Researcher: The target is an acyl carrier protein from Acidobacteriota, with this sequence: MTPTQETIRQTLAPMALAPLPDDEEVSLFEAGVLDSFGLLEAIARLETAFGVKVPDADLVPRRFETLGKIERYFESRRSVAAG

The starting binder is a nanobody, numbered sequentially along its chain: QVQLQESGGGLVQAGGSLRLSCAASGRTDSIYGMGWFRQAPGKEREFVAAVRLSDGRTYNADSVKGRFTISRDNAKNTVSLQMNSLKPEDTAVYYCAADSSDGNLDEFYFYWGQGTQVTVSS

Computed backbone of the complex, before any changes:
């Protein structure tokens, strides 16, 4: 598990509506882990944890549907911010 | 199909309190949750707090946790945001939002109010 994925899981676990899946590619919405406001709450906390802002144009549920998608998104944002 | 009416904004000194309210009307049977966002000048809109209407679960951004409390009252489809220990950084237009997404993954389907100004002076 990467440090990024570990941070994501630590951030989401307290707010999850159901256990976080071990499989990073399971839909968090279909698994009942997050709903719409749950995702918005999660993104707000991940922005703080990673020191980045998710622009409104990127705020679509499918982009953050799985733990793997969330990891890839925040890794790409941190790379751009560091560049 | 859903109209949102905010109230309770205004000017307050740092350390003070305000209570915002939002009433939903229209096709309110399609709303799963209600909440608040805010937008300060020159910044993007940010999530503040929300409540799930089915069971009353609340959601809070870390920046307001412990200071702001969202609640729903006995009036159908009305939510309030109690804002305590206000700081100048809380200055923003606060928008009520109602979630009607119903599992759509391509976009959030929110209804939005017109916004109410909250100004916190030092």
């Amino acid at each position: 598990m990467t440090p990024t994925q570990e941070t994501i899981r630590q951030t989401l676990a307290p707010m999850a509506l159901a256990p976080l899946p071990d499989d990073e590619e399971v839909s968090l919405f279909e698994a009942g882990v997050l709903d719409s406001f749950g995702l918005l709450e999660a993104i707000a906390r991940l922005e703080t944890a990673f020191g980045v802002k998710v622009p409104d144009a990127d705020l679509v549920p499918r982009r953050f549907e799985t733990l793997g998608k969330i990891e890839r998104y925040f890794e790409s944002r941190r790379s751009v911010a560091a560049g | 199909q859903v109209q949102l009416q905010e109230s309770g904004g205004g000017l307050v000194q740092a350390g003070g309190s305000l209570r915002l309210s939002c009433a939903a009307s229209g096709r309110t049977d399609s709303i799963y949750g209600m909440g608040w966002f805010r937008q300060a000048p020159g910044k993007e809109r940010e999530f503040v707090a929300a409540v799930r209407l089915s069971d009353g679960r609340t959601y809070n951004a870390d920046s307001v946790k412990g200071r702001f409390t969202i609640s729903r009252d006995n009036a159908k489809n009305t939510v309030s945001l109690q804002m305590n220990s206000l700081k100048p950084e809380d200055t923003a237009v606060y928008y009520c939002a109602a979630d009607s997404s119903d599992g759509n993954l391509d976009e959030f389907y929110f209804y939005w109010g017109q916004g109410t100004q909250v100004t916190v002076s030092s």

Modeller: All structures and binding effects here are predicted by computation, not measured.

Researcher: Explain what D29F, S54I and G103I do to the nanobody's binding.

Modeller: They greatly impair predicted binding. None of these positions, in CDR1, CDR2 and CDR3 respectively, has a steady hold on the target beforehand, and the variant cannot be placed reliably. Lost contacts therefore don't explain the result. The starting design remains the incumbent.

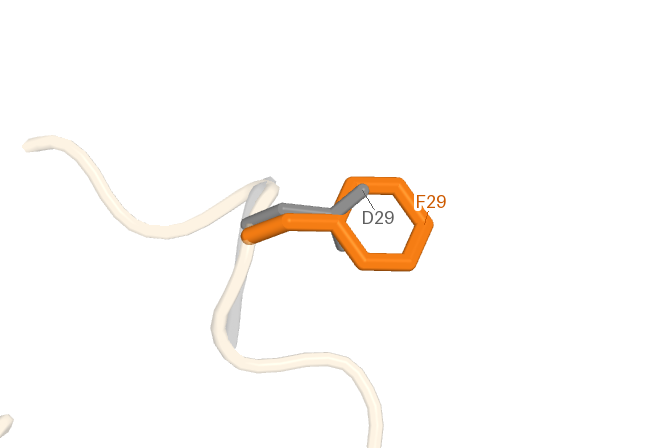
D29F, with no target residue near enough to draw; close-ups show old side chains gray, new ones orange and target residues blue. Throughout, dashed lines are the polar contacts of just the one model drawn; the text goes by what most predictions agree on, which may be fewer bonds.

Researcher: Do R52T, S101N and L105H weaken or strengthen the grip?

Modeller: They weaken the predicted grip severely, leaving the pose uncertain. In the incumbent, R52 in CDR2 lies against target L17 and forms a salt bridge with target D35. In CDR3, S101 grazes target S36, while L105 packs against target F29, R62 and E65 and shares a backbone hydrogen bond with R62. Losing arginine's charge or leucine's nonpolar fit could be responsible.

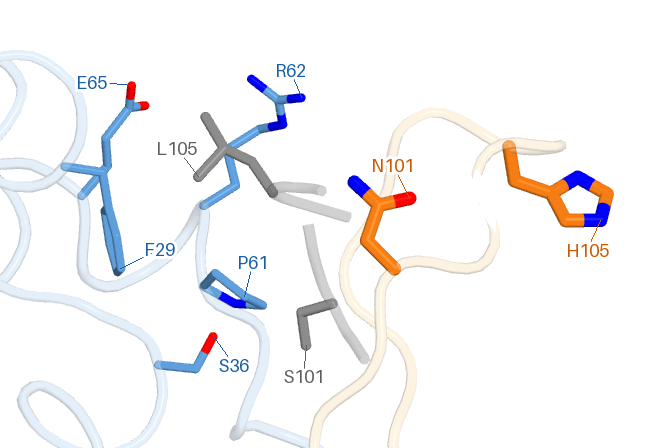
L105H and S101N, with target F29, S36, R62 and E65.

Researcher: Characterise the effect of R52I, N104L and F110V.

Modeller: Very unfavourable: predicted binding suffers, and no dependable pose emerges. Isoleucine cannot replace the salt bridge to target D35. In CDR3, N104 only brushes target P61, but F110 rests on target F37 and L40, a hydrophobic patch that the smaller valine probably covers poorly.

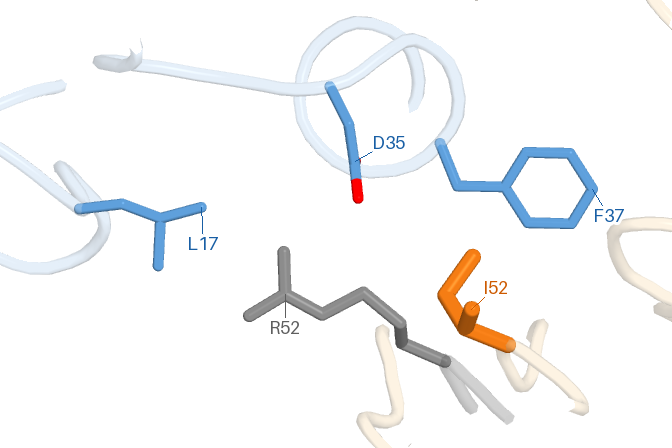
R52I, with target L17, D35 and F37.

Researcher: What do R52N, R57P and L105D do to binding?

Modeller: They sharply impair modelled binding, and the placement becomes unreliable. The incumbent's R57, in CDR2, hydrogen-bonds to the backbone of target M15, packs against L17 and pairs with E41. This design removes both arginines facing the target's acids and adds an aspartate where leucine meets target E65, so the charges plausibly match worse.

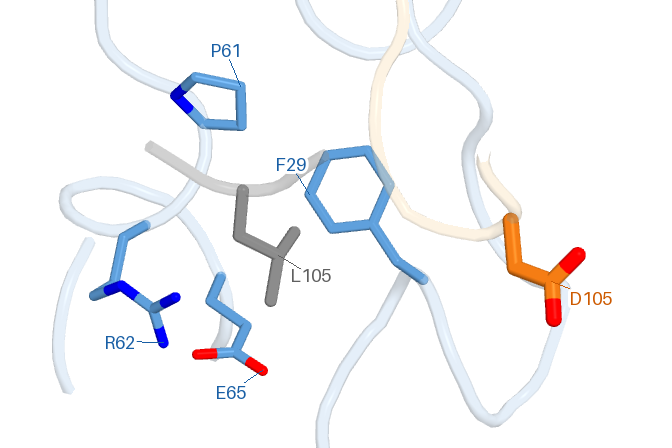
L105D, with target F29, P61, R62 and E65.

Researcher: Is the grip weaker or stronger with G33W, L105N and F108T?

Modeller: Much weaker in the prediction, with no trustworthy pose. The incumbent's F108, in CDR3, nestles among target S36, L39, L40, L59, V60 and P61. Threonine and asparagine offer this largely nonpolar region less than F108 and L105 do. Tryptophan may also be too large for position 33 in CDR1, where glycine just reaches target F37.

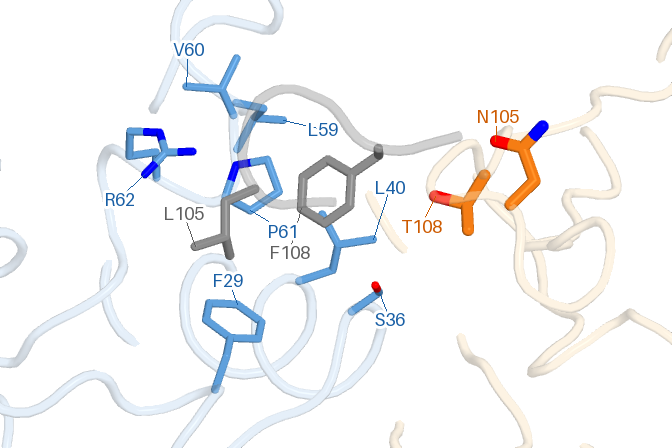
F108T and L105N, with target F29, L40, L59 and P61.

Researcher: How would you characterise G35N, A50G and Y59M?

Modeller: Strongly unfavourable for computed binding, with the pose unresolved. Before the change, G35 in CDR1 skims target F37 and A50 in CDR2 packs against it. Y59, also in CDR2, lies across target D35, F37, G38 and E41 and hydrogen-bonds to D35. Methionine lacks the ring and hydroxyl, and the other substitutions may reshape the seat for target F37.

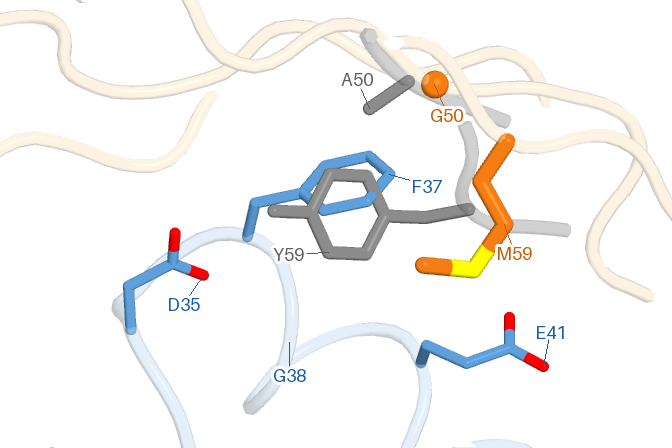
Y59M and A50G, with target D35, F37, G38 and E41.

Researcher: Explain the effect of G33Y, R57F and E107V.

Modeller: They impair predicted binding badly, and the binder has no clear placement. Phenylalanine cannot reproduce R57's salt bridge to target E41, and tyrosine may crowd target F37. E107, in CDR3, has only a glancing contact with target P61 to lose.

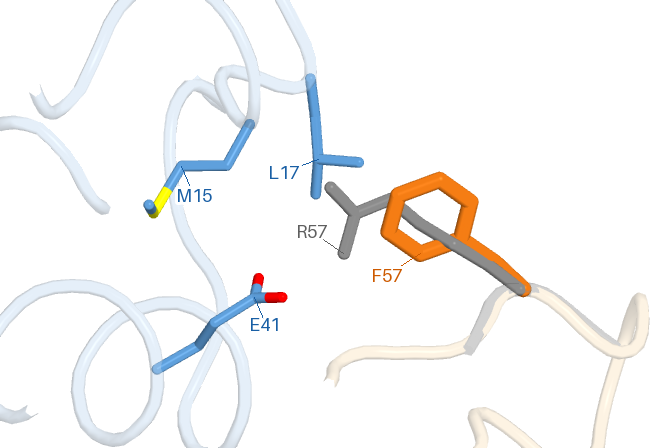
R57F, with target M15, L17 and E41.

Researcher: Do N104E, D106Y and F108S loosen or tighten the grip?

Modeller: They are predicted to loosen it greatly, leaving the pose in doubt. Serine gives up the ring that sits by target L39 and L40, and tyrosine cannot keep the salt bridge between CDR3's D106 and target R62. The added glutamate at position 104 apparently doesn't compensate.

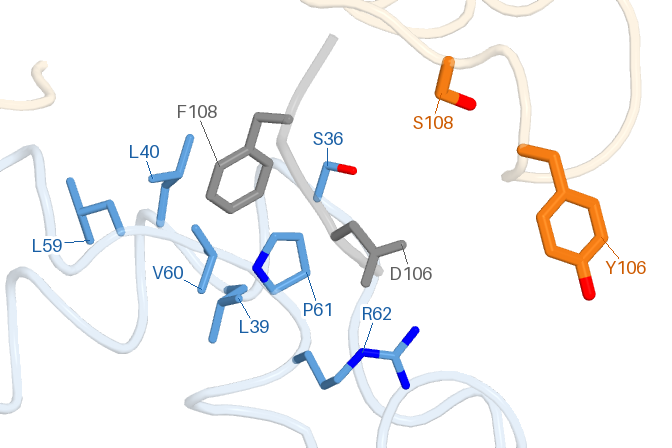
F108S and D106Y, with target L39, L40, P61 and R62.

Researcher: Characterise Y59S, L105P and D106F.

Modeller: Highly unfavourable: modelled binding suffers and no pose is convincing. Serine is probably too short to stand in for Y59 at target D35. Proline restricts the backbone where L105 bonds to target R62, and phenylalanine removes the charge that pairs with that arginine.

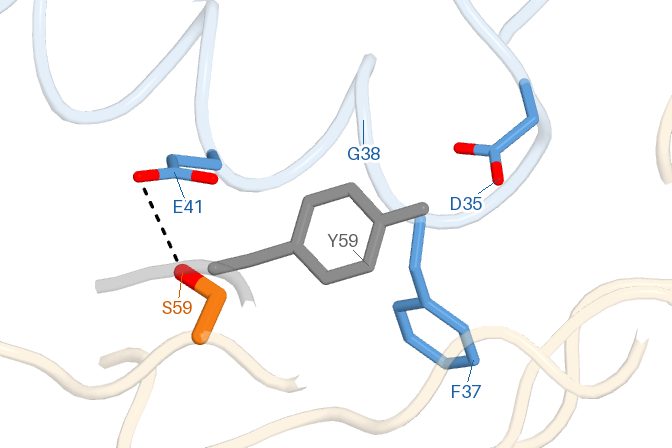
Y59S, with target D35, F37, G38 and E41.

Researcher: What happens to binding with R52K, S101G and L105V?

Modeller: It is expected to fall steeply, with no reliable placement. These are mild changes: lysine keeps the charge facing target D35, and valine stays nonpolar near target F29. Reach and shape may matter as well as chemical class, although added flexibility at position 101 could also contribute.

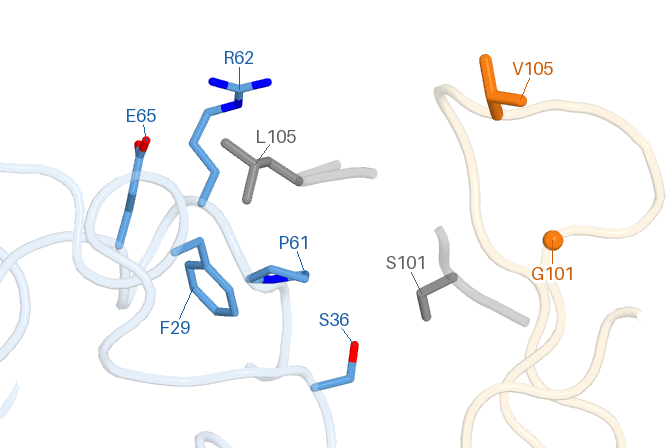
L105V and S101G, with target F29, S36, R62 and E65.

Researcher: Do M34V, Y59W and D99M weaken or strengthen the hold?

Modeller: They weaken the predicted hold drastically, and the pose is uncertain. All sit around target F37, which M34 in CDR1 grazes and D99 in CDR3 packs against. Tryptophan is aromatic but bulkier than tyrosine and lacks the hydroxyl, so it may fit poorly beside target D35 and G38.

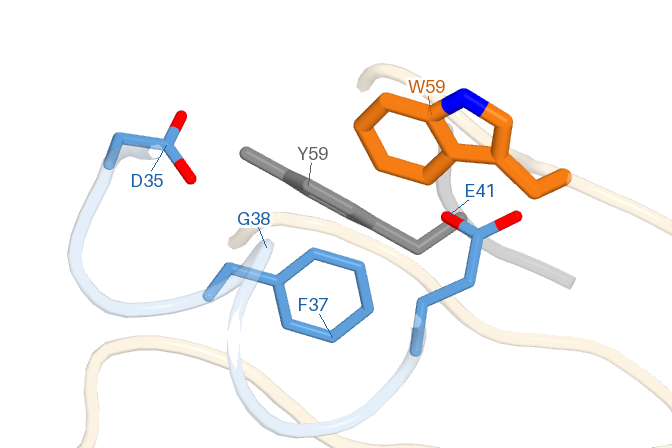
Y59W, with target D35, F37, G38 and E41.

Researcher: Characterise the effect of Y59N, S101N and L105N.

Modeller: Very unfavourable for predicted binding, without a settled pose. Asparagine can form hydrogen bonds, but probably cannot replace Y59's broad contact around target F37 or L105's packing against target F29. S101 contributes little contact beforehand.

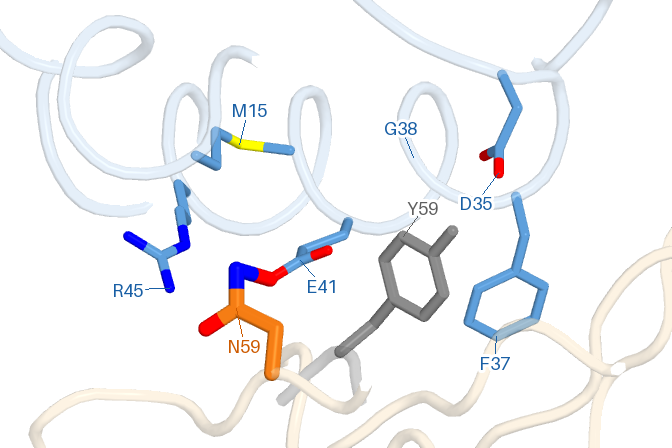
Y59N, with target M15, D35, F37 and E41.

Researcher: Explain what G33L, G35S and R57I do.

Modeller: They heavily impair computed binding and leave the placement unclear. Isoleucine might still meet target L17, but cannot make R57's polar links to target M15 and E41. Replacing the glycines may also take space that target F37 needs.

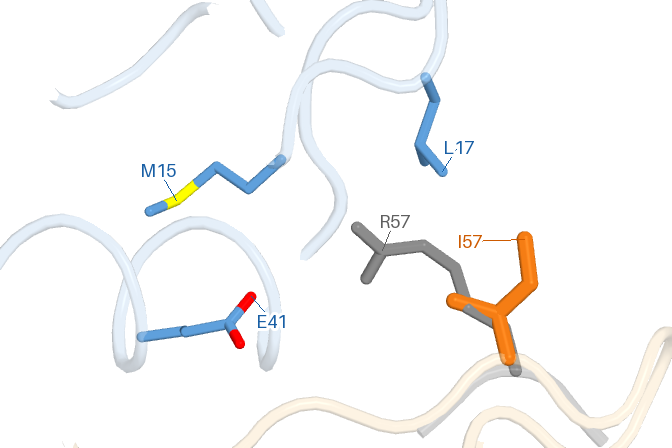
R57I, with target M15, L17 and E41.

Researcher: Do D29F, N104S and E107S weaken or strengthen the grip?

Modeller: They weaken it greatly in the prediction, and no pose is dependable. D29 has no lasting contact, and N104 and E107 only skim target P61, so the contacts offer no explanation. The starting design is still the incumbent.

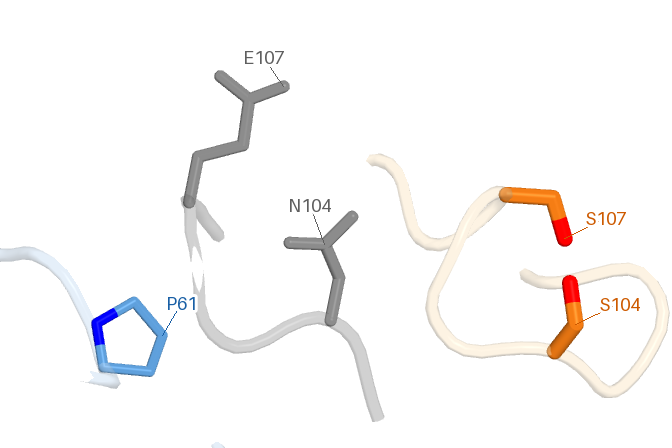
E107S and N104S, with target P61.

Researcher: How would you characterise S100V, N104S and E107G?

Modeller: Favourable: predicted binding improves, and this becomes the incumbent, with all three substitutions carried forward. Position 100 in CDR3 has no steady contact before or after. S104 gives up the light touch on target P61, G107 brushes target V60 and P61, and F108 stops packing against V60. These contacts don't explain the gain; perhaps glycine lets the loop settle more easily. N104S also appears in the previous design, so its effect cannot be read alone.

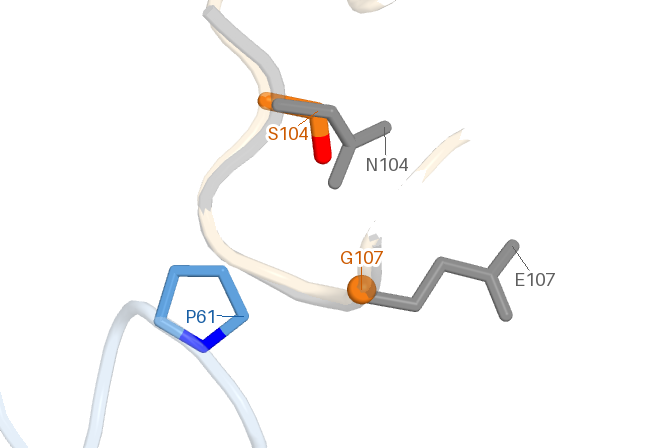
E107G and N104S, with target P61.

Researcher: Explain what D29F, D102G and G103I do to binding.

Modeller: They greatly enhance predicted binding, and all carry forward into the new incumbent. Positions 102 and 103 in CDR3 previously have no steady contact. Now G102 hydrogen-bonds through its backbone to target S36, including that residue's backbone, and I103 packs against target F29 and D35. The binder's own F29 still makes no steady contact.

Plausibly, glycine lets the backbone approach while removing a negative charge near target D35, and isoleucine supplies a nonpolar partner for the target's ring. Yet D29F and G103I also appear in the first design, which fares badly, so context seems to matter and no single substitution can take the credit.

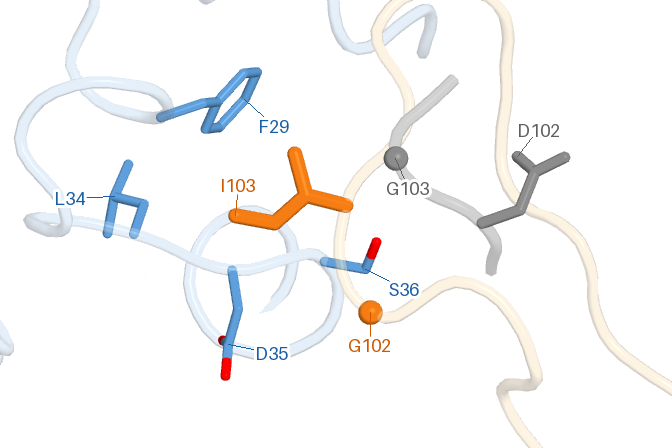
G103I and D102G, with target F29, L34, D35 and S36.

Researcher: Do R57N, Y59L and I103Y weaken or strengthen the grip?

Modeller: They weaken the predicted grip, so the incumbent stays. N57 keeps the packing against target L17 but loses the bonds to M15 and E41. The binder's L59 meets target M15 and E41 but no longer holds D35, F37 or G38. Y103 retains target F29 and loses D35.

Elsewhere, R52 trades its salt bridge with target D35 for a hydrogen bond to the backbone of target G32, and the binder's F37 loses target L40. A97 gains target F37, F108 regains target V60, and E44 is no longer near the like charge of target D56. These gains apparently cannot offset the lost polar network.

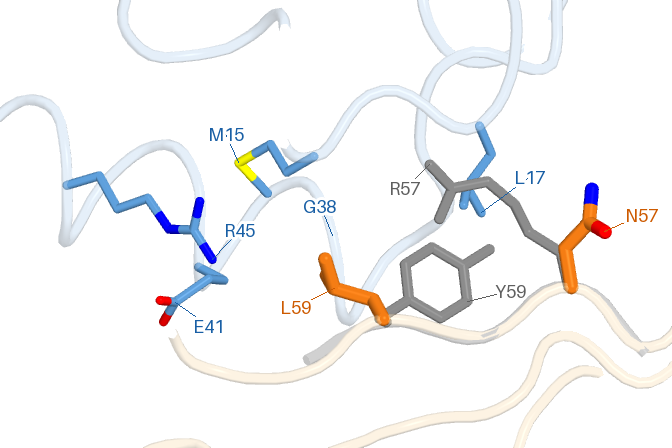
Y59L and R57N, with target M15, L17, G38 and E41.

Researcher: Which design is best overall?

Modeller: The one carrying D29F, S100V, D102G, G103I, N104S and E107G. Its predicted binding is far better than the starting design's, though the modelled interface is only moderately certain.

Its sequence is: QVQLQESGGGLVQAGGSLRLSCAASGRTFSIYGMGWFRQAPGKEREFVAAVRLSDGRTYNADSVKGRFTISRDNAKNTVSLQMNSLKPEDTAVYYCAADVSGISLDGFYFYWGQGTQVTVSS

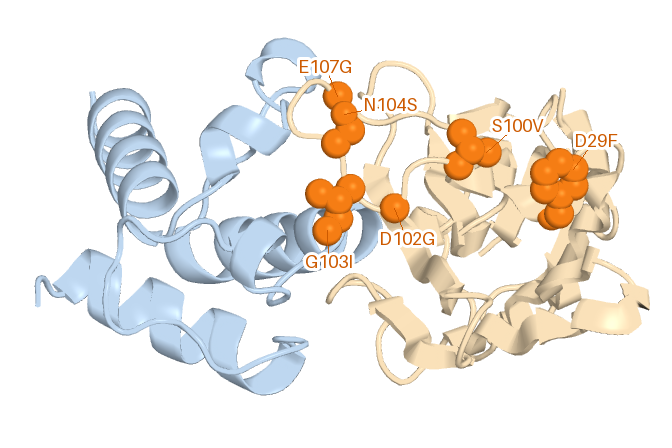
The final complex, with the target pale blue, the binder pale orange and side chains that differ from the start as orange spheres.

Researcher: What does this target want from a binder?

Modeller: The predictions favour nonpolar cover for the target helix bearing F37 and L40, supplied by the binder's F37, F47, A50, F108 and F110. Around it, they favour R52 and Y59 facing target D35, and R57 facing target E41. The framework's D62 also pairs with target R45, though no design tests it. In CDR3, they favour glycine at 102 for backbone bonding to target S36, I103 and L105 against target F29, and glycine at 107 in the company of V100 and S104.

They argue against replacing R52, R57, Y59 or L105, shrinking F108 or F110, or adding bulk at G33 and G35. Because every design combines substitutions, these preferences are inferences. The predicted gains come from keeping the established anchors while changing positions that initially make little or no contact, chiefly in CDR3.